Biochemist: The target is an Asp23/Gls24 family envelope stress response protein from Curtobacterium: MAHPDPRLRLALTEAAVRGLVRRAGDTMGGVVMGRCVLAGDLEQPGATVRIDVTAGLAYGEPAEPTAERLRRTVTETVQRHTGLVVEAVDVRFDDVYLP

The starting antibody Fv is: VH: QVQLPESGPRLVKPSETLSLTCSVSGESDDSIIYNWTWIRQHPGKGLEWIGNIAFNGIALYSPSLKTRLTISIDTSKNQFYLRLNSATAADTAVYYCAREELIESEDDPFSFATVVWGQGTTVTVSS VL: DIVMTQSPLSLPVTPGEPASISCRSSQSLLRSSGNNYLDWYLQKPGQSPQLLIYLASNRFSGVPDRFSGSGSGTYFTLKISRVEAEDVGVYYCMQNLPPPPTFGQGTKVEIK

Folding the sequences together gives this model.
């Protein structure tokens, strides 16, 4: 696993990683992002992280394909910007909303 | 406090490669997530986003330039680079390097915004 | 690509008077969060662009409160409540959705 050079990278905070997760879902569309819980040592280079999200699902969106798309989009966004290894993204839809 | 000077040749011949370097200096601030960005401004025209790169080397490119464009980063030198092959007169512009920052806090909206800009360097593509 | 169209392209102003610039996008910039992914930049003469407004209505740190952004979906407005001489330059809107971001043509604000 490539180790990013810390001179061009800020120290990670949990808030910044949650911000990436919220932005990933919002720009993807079809969901309203809710709570985001991170598990893992965000300070360690190359550390693994587990991400648990809740979201509202847009009326008419198929639940499992949308959850799969959200898991993939969150994983890609977090790994691109942090260098963390995303072990898992668990998605729970807890609401349905009208778009 | 952070500075992003651009450097590279001011004159490029048609069909040759336009190559620029952005040197990053200064202390980091409250933002913890950055994208390293190239934007250009054509004479008498507006701004055009060229592409960006994350510190781990993953780049995104404007579709109109994608086939000729490479953006790369050398984190050991605190530099990122623009390479645009097969230059034409249409590539004549002021080229800016910039830093996109994730703006977020507990109550604030989240977005990447282009907060820090270099001073720009003019590149002319002419025979 | 999302096309951003600004109006007017040239805006002569008198100091102390209000000014208004509009920006229209070819697609909605509104997301289910309620965020509109639209930013405003000012490029003063001889300078690099600087961020004024992000997510349609949020003033960036250090931007004077005479600047305000509003709008949603496909139509957005930047207002300057009382123009000052230092506000001259070219104003750009930019949509900030997944790539490529695109700019409006610019609105040149100058003292008449």
């Amino acid at each position: 696993m490539a180790h990013p050079d810390p001179r061009l990278r800020l120290a990670l905070t949990e808030a910044a990683v949650r911000g990436l997760v919220r932005r990933a879902g919002d720009t993807m569309g079809g969901v309203v992002m809710g709570r985001c819980v991170l598990a893992g040592d965000l300070e360690q280079p190359g550390a693994t992280v587990r991400i648990d999200v809740t979201a509202g699902l847009a009326y008419g969106e198929p639940a499992e394909p949308t959850a799969e798309r959200l898991r993939r989009t969150v994983t890609e966004t977090v790994q691109r910007h942090t260098g963390l290894v995303v072990e898992a993204v668990d998605v729970r839809f807890d609401d349905v909303y009208l778009p | 406090q952070v500075q992003l000077p651009e450097s590279g040749p001011r004159l490029v011949k048609p069909s040759e490669t336009l190559s620029l370097t952005c040197s990053v200096s200064g202390e980091s601030d409250d933002s913890i997530i950055y994208n390293w960005t190239w934007i250009r401004q054509h004479p008498g025209k507006g701004l055009e986003w060229i592409g960006n790169i994350a510190f781990n080397g993953i780049a995104l490119y404007s579709p109109s330039l994608k086939t000729r464009l490479t953006i790369s980063i050398d984190t050991s030198k605190n530099q990122f680079y623009l390479r645009l092959n097969s230059a034409t007169a249409a590539d004549t512009a002021v080229y800016y390097c910039a830093r996109e920052e994730l703006i977020e806090s507990e109550d604030d909206p989240f977005s990447f915004a282009t907060v820090v800009w270099g001073q720009g360097t003019t590149v002319t593509v002419s025979s | 690509d999302i096309v951003m169209t600004q109006s007017p392209l040239s805006l002569p102003v008198t100091p102390g008077e209000p000014a208004s610039i509009s920006c229209r996008s070819s697609q909605s910039l509104l997301r289910s969060s309620g965020n509109n992914y639209l930013d405003w930049y000012l490029q003063k003469p001889g300078q690099s662009p600087q961020l004024l407004i992000y997510l349609a209505s949020n003033r960036f740190s250090g931007v004077p409160d005479r600047f305000s952004g509003s709008g949603s979906g496909t139509y957005f407005t930047l207002k300057i409540s009382r123009v000052e001489a230092e506000d001259v330059g070219v104003y750009y809107c930019m949509q900030n959705l997944p790539p490529p971001p695109t700019f409006g043509q610019g609105t040149k604000v100058e003292i008449k």

How does it sit?

Structural biologist: All structures and binding effects here are computed, not measured. Numbering runs sequentially along each chain; H: and L: mark the antibody's heavy and light chains, and target residues have no prefix.

CDR-H2 gathers around Arg80, with H:Asn52, H:Asn56 and H:Ile58 making hydrogen bonds. H:Asn35 bonds to His81, while H:Ile33 and H:Phe112 cover Leu20 and His81. L:Ser33 and L:Tyr37 hydrogen-bond to Asp26.

Biochemist: With that as the template, what does H:I32S + H:E104R do?

Structural biologist: It is expected to be a far weaker binder, with no reliable pose. H:Ile32 in CDR-H1 only grazes Leu10 and Leu12, and H:Glu104 in CDR-H3 has no steady partner, so the contacts explain little.

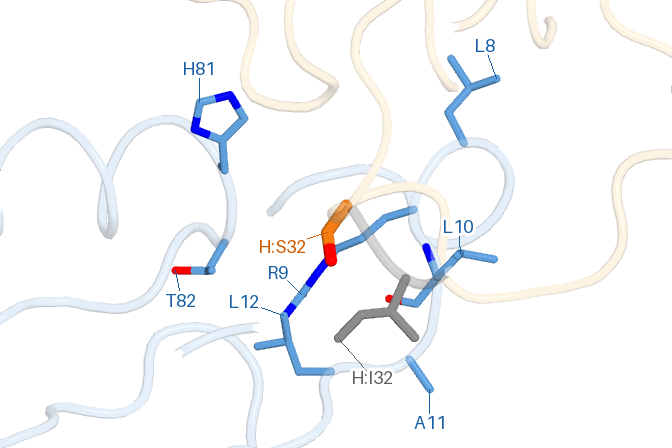
H:I32S overlaid on the template's pose near Leu10 and Leu12, with the old side chain gray, the new orange and target residues blue. Each close-up shows one of several predicted models, with close polar atoms joined by dashes; the text follows the consensus of the predictions, so the two can differ.

Biochemist: And H:F110Y, in CDR-H3?

Structural biologist: That is predicted to boost binding and becomes the template. Phenylalanine skims Gly19 and Arg23, whereas tyrosine settles against Gly19. Glycine leaves the helix surface open, which may suit a ring with a polar tip. H:Phe55 also gains a backbone hydrogen bond to Arg80, though H:Asn56 loses bonds to the Gln79 and Arg80 backbone.

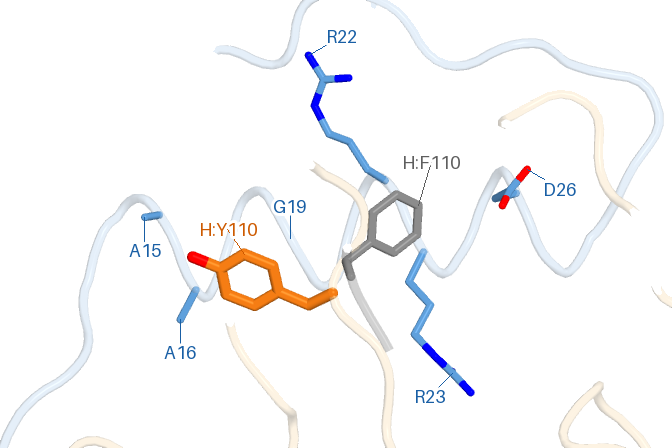
H:F110Y beside Gly19, Arg22 and Arg23.

Biochemist: What about H:D30S + H:N35D, both in CDR-H1?

Structural biologist: Predicted binding is about level, so the template stays. H:Asp35 keeps the His81 hydrogen bond and adds a salt bridge to Arg80, while position 30 trades Leu10 contact for a brush with Ala11. L:Arg31 loses backbone contacts at Asp26 and Thr27, perhaps offsetting any gain.

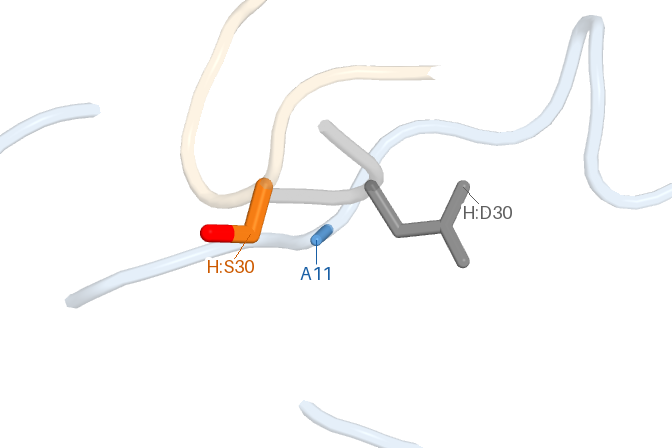
H:D30S near Ala11, with the old binder overlaid on the new pose.

Biochemist: H:G57R?

Structural biologist: No real change in binding is expected, and it is not kept. Although it sits in CDR-H2, neither residue holds any target contact.

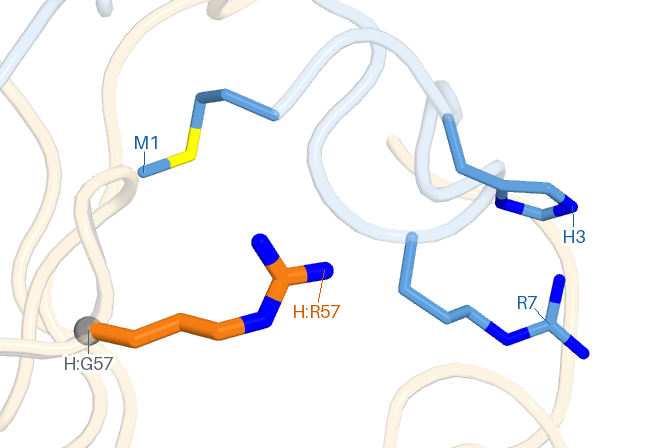
H:G57R with Met1, His3 and Arg7.

Biochemist: How does H:N52Y + L:S32G fare?

Structural biologist: This design is predicted to diminish binding. Tyrosine gives up the H:Asn52 hydrogen bond to Arg80, and neighboring CDR-H2 contacts with that arginine disappear. In CDR-L1, glycine loses serine's bond to the Val31 backbone and its close contact with Tyr97. Either replacement could contribute.

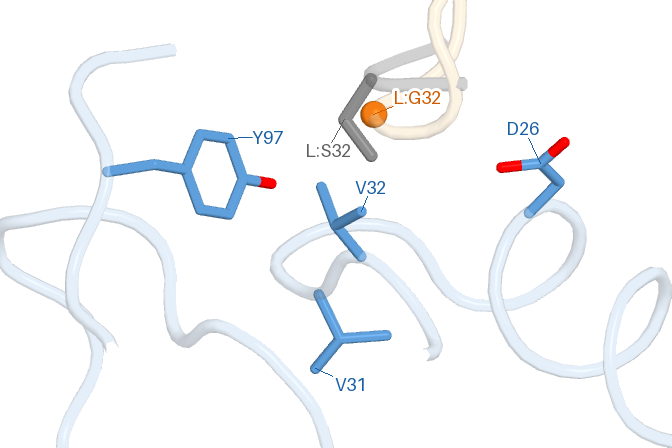
L:S32G among Asp26, Val31, Val32 and Tyr97.

Biochemist: And H:N52Y alone?

Structural biologist: It too is expected to be a weaker binder. The ring leans on His81, but the Arg80 hydrogen bond is gone, as are the H:Ala54 and H:Phe55 contacts with Arg80. A compact polar side chain apparently fits this spot better.

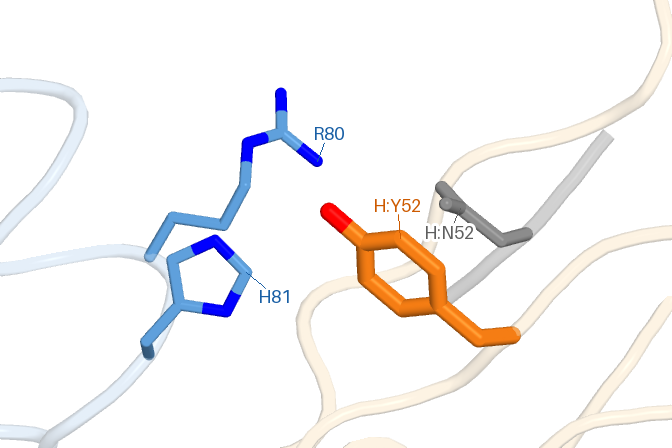
H:N52Y beside Arg80 and His81.

Biochemist: What comes of H:N56S + H:F112M?

Structural biologist: Expected binding hardly moves, and the template stands. Serine still hydrogen-bonds to the Arg80 backbone. Methionine, in CDR-H3, retains phenylalanine's contact with Arg23 but not with Leu20 or His81. The pair seems tolerated despite those losses.

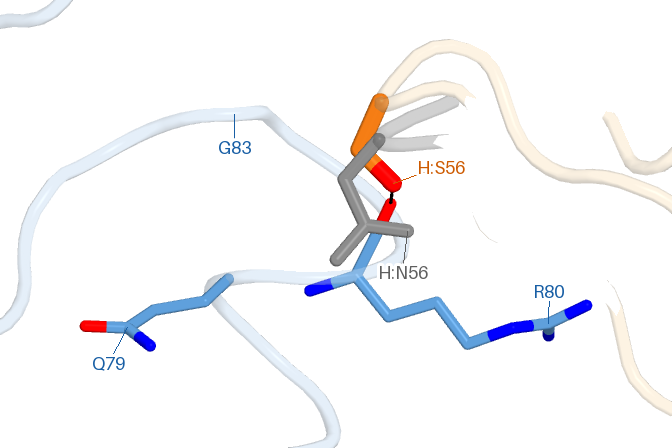
H:N56S with Gln79, Arg80 and Gly83.

Biochemist: H:L60D, in CDR-H2?

Structural biologist: The prediction is essentially unchanged binding, so it is not adopted. Leucine rests against Arg80, and aspartate forms a salt bridge instead. The charge pairing may just repay the lost nonpolar contact.

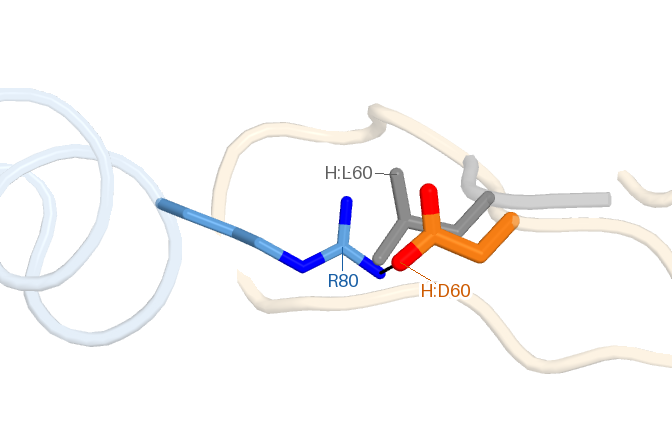
H:L60D next to Arg80.

Biochemist: What does H:F55N + L:Y37A give?

Structural biologist: A large drop in predicted binding, and no trustworthy pose. In the template, H:Phe55 spreads over Arg9, His81, Thr82 and Gly83, while L:Tyr37 bonds to Asp26 and lies against Thr27. Removing both rings plausibly undermines two anchors, but their shares cannot be separated.

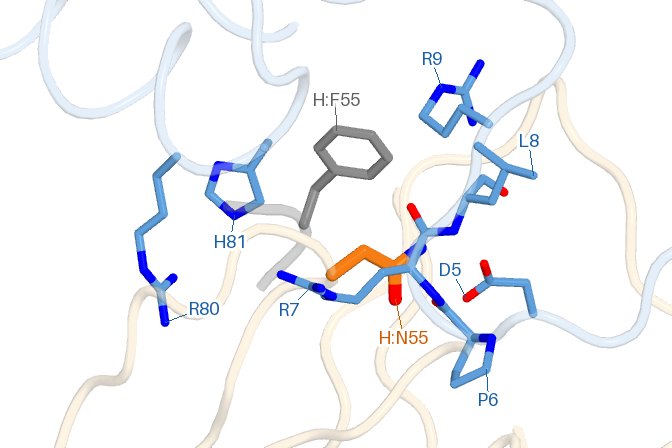
H:F55N overlaid on the template's pose near Arg9, Arg80 and His81.

Biochemist: How about H:L60N?

Structural biologist: It is predicted to diminish binding. Asparagine only just reaches Arg80, and H:Phe55 loses its backbone bond there. Offering neither leucine's nonpolar surface nor aspartate's charge, it probably has little to hold the arginine with.

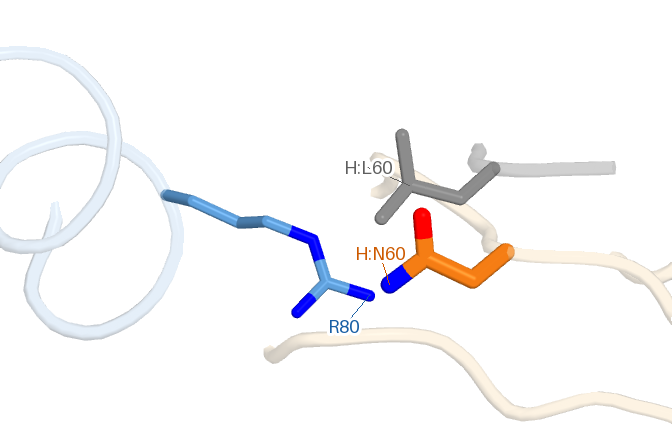
H:L60N next to Arg80.

Biochemist: And H:D30S + H:L102F?

Structural biologist: This design is expected to be a stronger binder and becomes the template. H:Ser30 exchanges aspartate's Leu10 contact for a backbone-to-backbone hydrogen bond with Ala11. In CDR-H3, H:Phe102 covers Gly19 as well as Leu20, where leucine reaches only Leu20. H:Tyr110 gains Arg22 contact, while H:Asp108 loses its salt bridge there. A broad ring plausibly suits this helix face, but neither replacement is isolated.

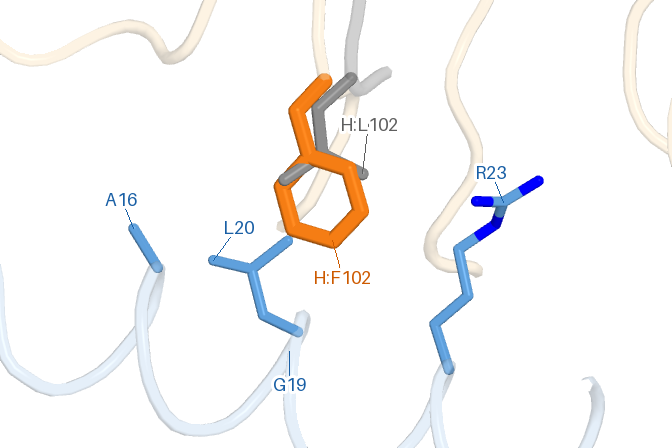
H:L102F with Ala16, Gly19, Leu20 and Arg23.

Biochemist: What happens with H:N35D + L:S32L?

Structural biologist: Predicted binding falls sharply, and no dependable pose emerges. In the template, H:Asn35 bonds to His81 and L:Ser32 to the Val31 backbone. H:N35D appears in an earlier, neutral design, so suspicion falls on leucine, which is bulkier and lacks serine's hydroxyl. That remains an inference.

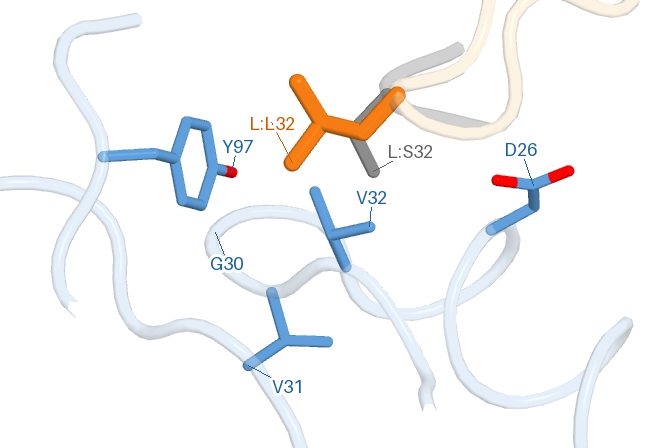
L:S32L overlaid on the template's pose near Asp26, Val31 and Tyr97.

Biochemist: And H:L60D on this template?

Structural biologist: Here it is expected to give a weaker binder. Aspartate retains contact with Arg80 and adds the salt bridge, but the pose shifts, and H:Phe55 loses its hold on Arg80, His81 and Thr82. The same replacement can evidently play out differently in another background.

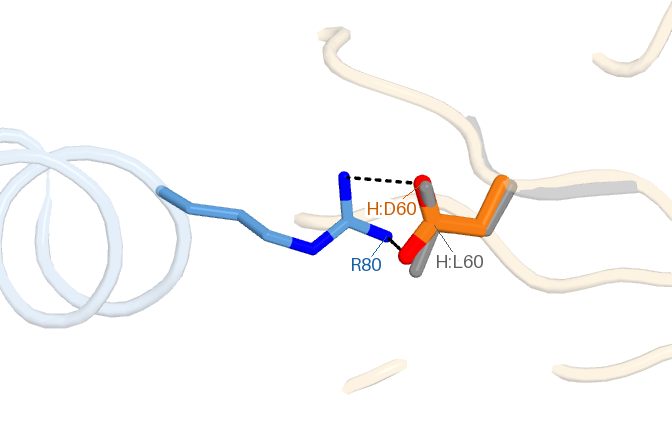
H:L60D beside Arg80.

Biochemist: What of H:D29N + L:L97G?

Structural biologist: That pair is predicted to diminish binding greatly. L:Leu97 in CDR-L3 lies against Asp26 and Thr27, whereas glycine merely grazes Arg23. Position 29 in CDR-H1 has no steady contact either way. Losing leucine is the visible cause, though the other replacement may matter too.

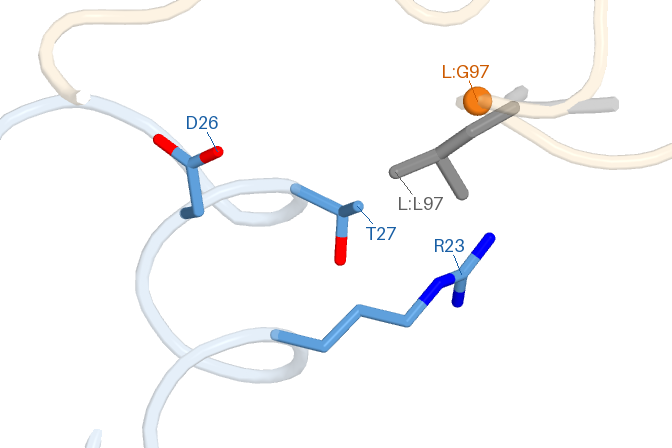
L:L97G near Arg23, Asp26 and Thr27.

Biochemist: And H:D29I?

Structural biologist: A weaker binder is expected. Neither side chain engages the target, yet the pose moves: H:Ile33 leaves Leu12, Leu20 and His81, while H:Ile32 picks up Thr13, Leu42 and Leu84. H:Asp29 may help shape the loop.

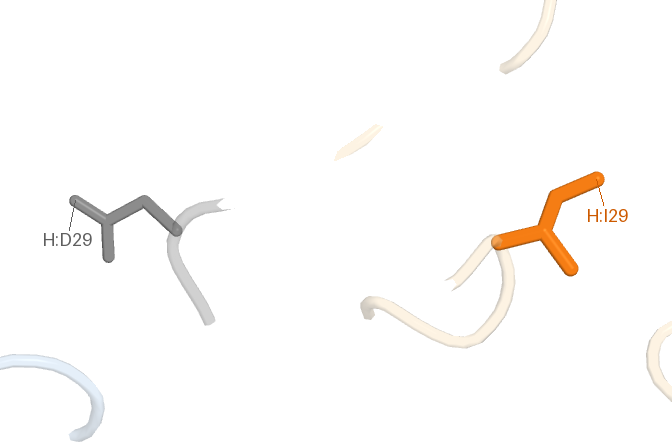
H:D29I, with the old binder overlaid on the new pose and no target residue close enough to draw.

Biochemist: Which design is best overall?

Structural biologist: The one carrying H:D30S + H:L102F + H:F110Y. It is expected to be a far stronger binder than the start, and its interface is confidently modelled. Its sequence is: VH: QVQLPESGPRLVKPSETLSLTCSVSGESDSSIIYNWTWIRQHPGKGLEWIGNIAFNGIALYSPSLKTRLTISIDTSKNQFYLRLNSATAADTAVYYCAREEFIESEDDPYSFATVVWGQGTTVTVSS VL: DIVMTQSPLSLPVTPGEPASISCRSSQSLLRSSGNNYLDWYLQKPGQSPQLLIYLASNRFSGVPDRFSGSGSGTYFTLKISRVEAEDVGVYYCMQNLPPPPTFGQGTKVEIK

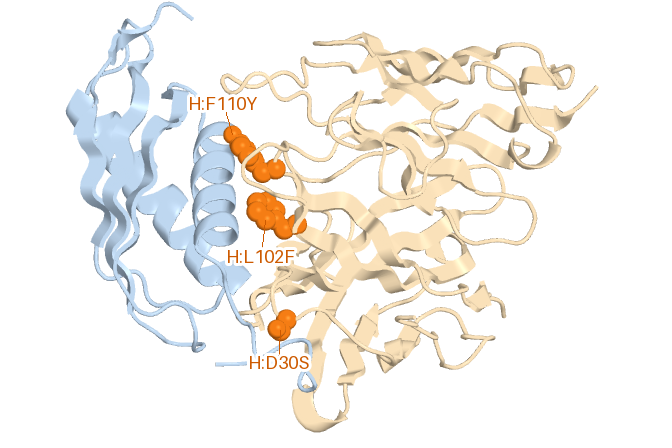
The final complex, with the target pale blue, the binder pale orange and side chains differing from the start as orange spheres.

Biochemist: So what does this target want?

Structural biologist: Around Arg80 and His81, the predictions favor compact hydrogen-bonding side chains, H:Asn35 and H:Asn52, backed by nonpolar H:Ile33, H:Phe55 and H:Leu60. Along the helix from Gly19 to Arg23, they favor aromatic rings: H:Tyr110 and probably H:Phe102, with H:Ser30 bonding to Ala11 nearby. Around Asp26, Thr27 and Val31, they favor keeping the hydroxyls of L:Ser32, L:Ser33 and L:Tyr37 and the bulk of L:Leu97, though the evidence there comes from contacts and paired replacements.

They argue against a large ring at H:Asn52, a polar substitute for H:Leu60, and isoleucine at H:Asp29, even though that position makes no steady contact. Extra salt bridges to Arg80 bring no predicted gain in these designs.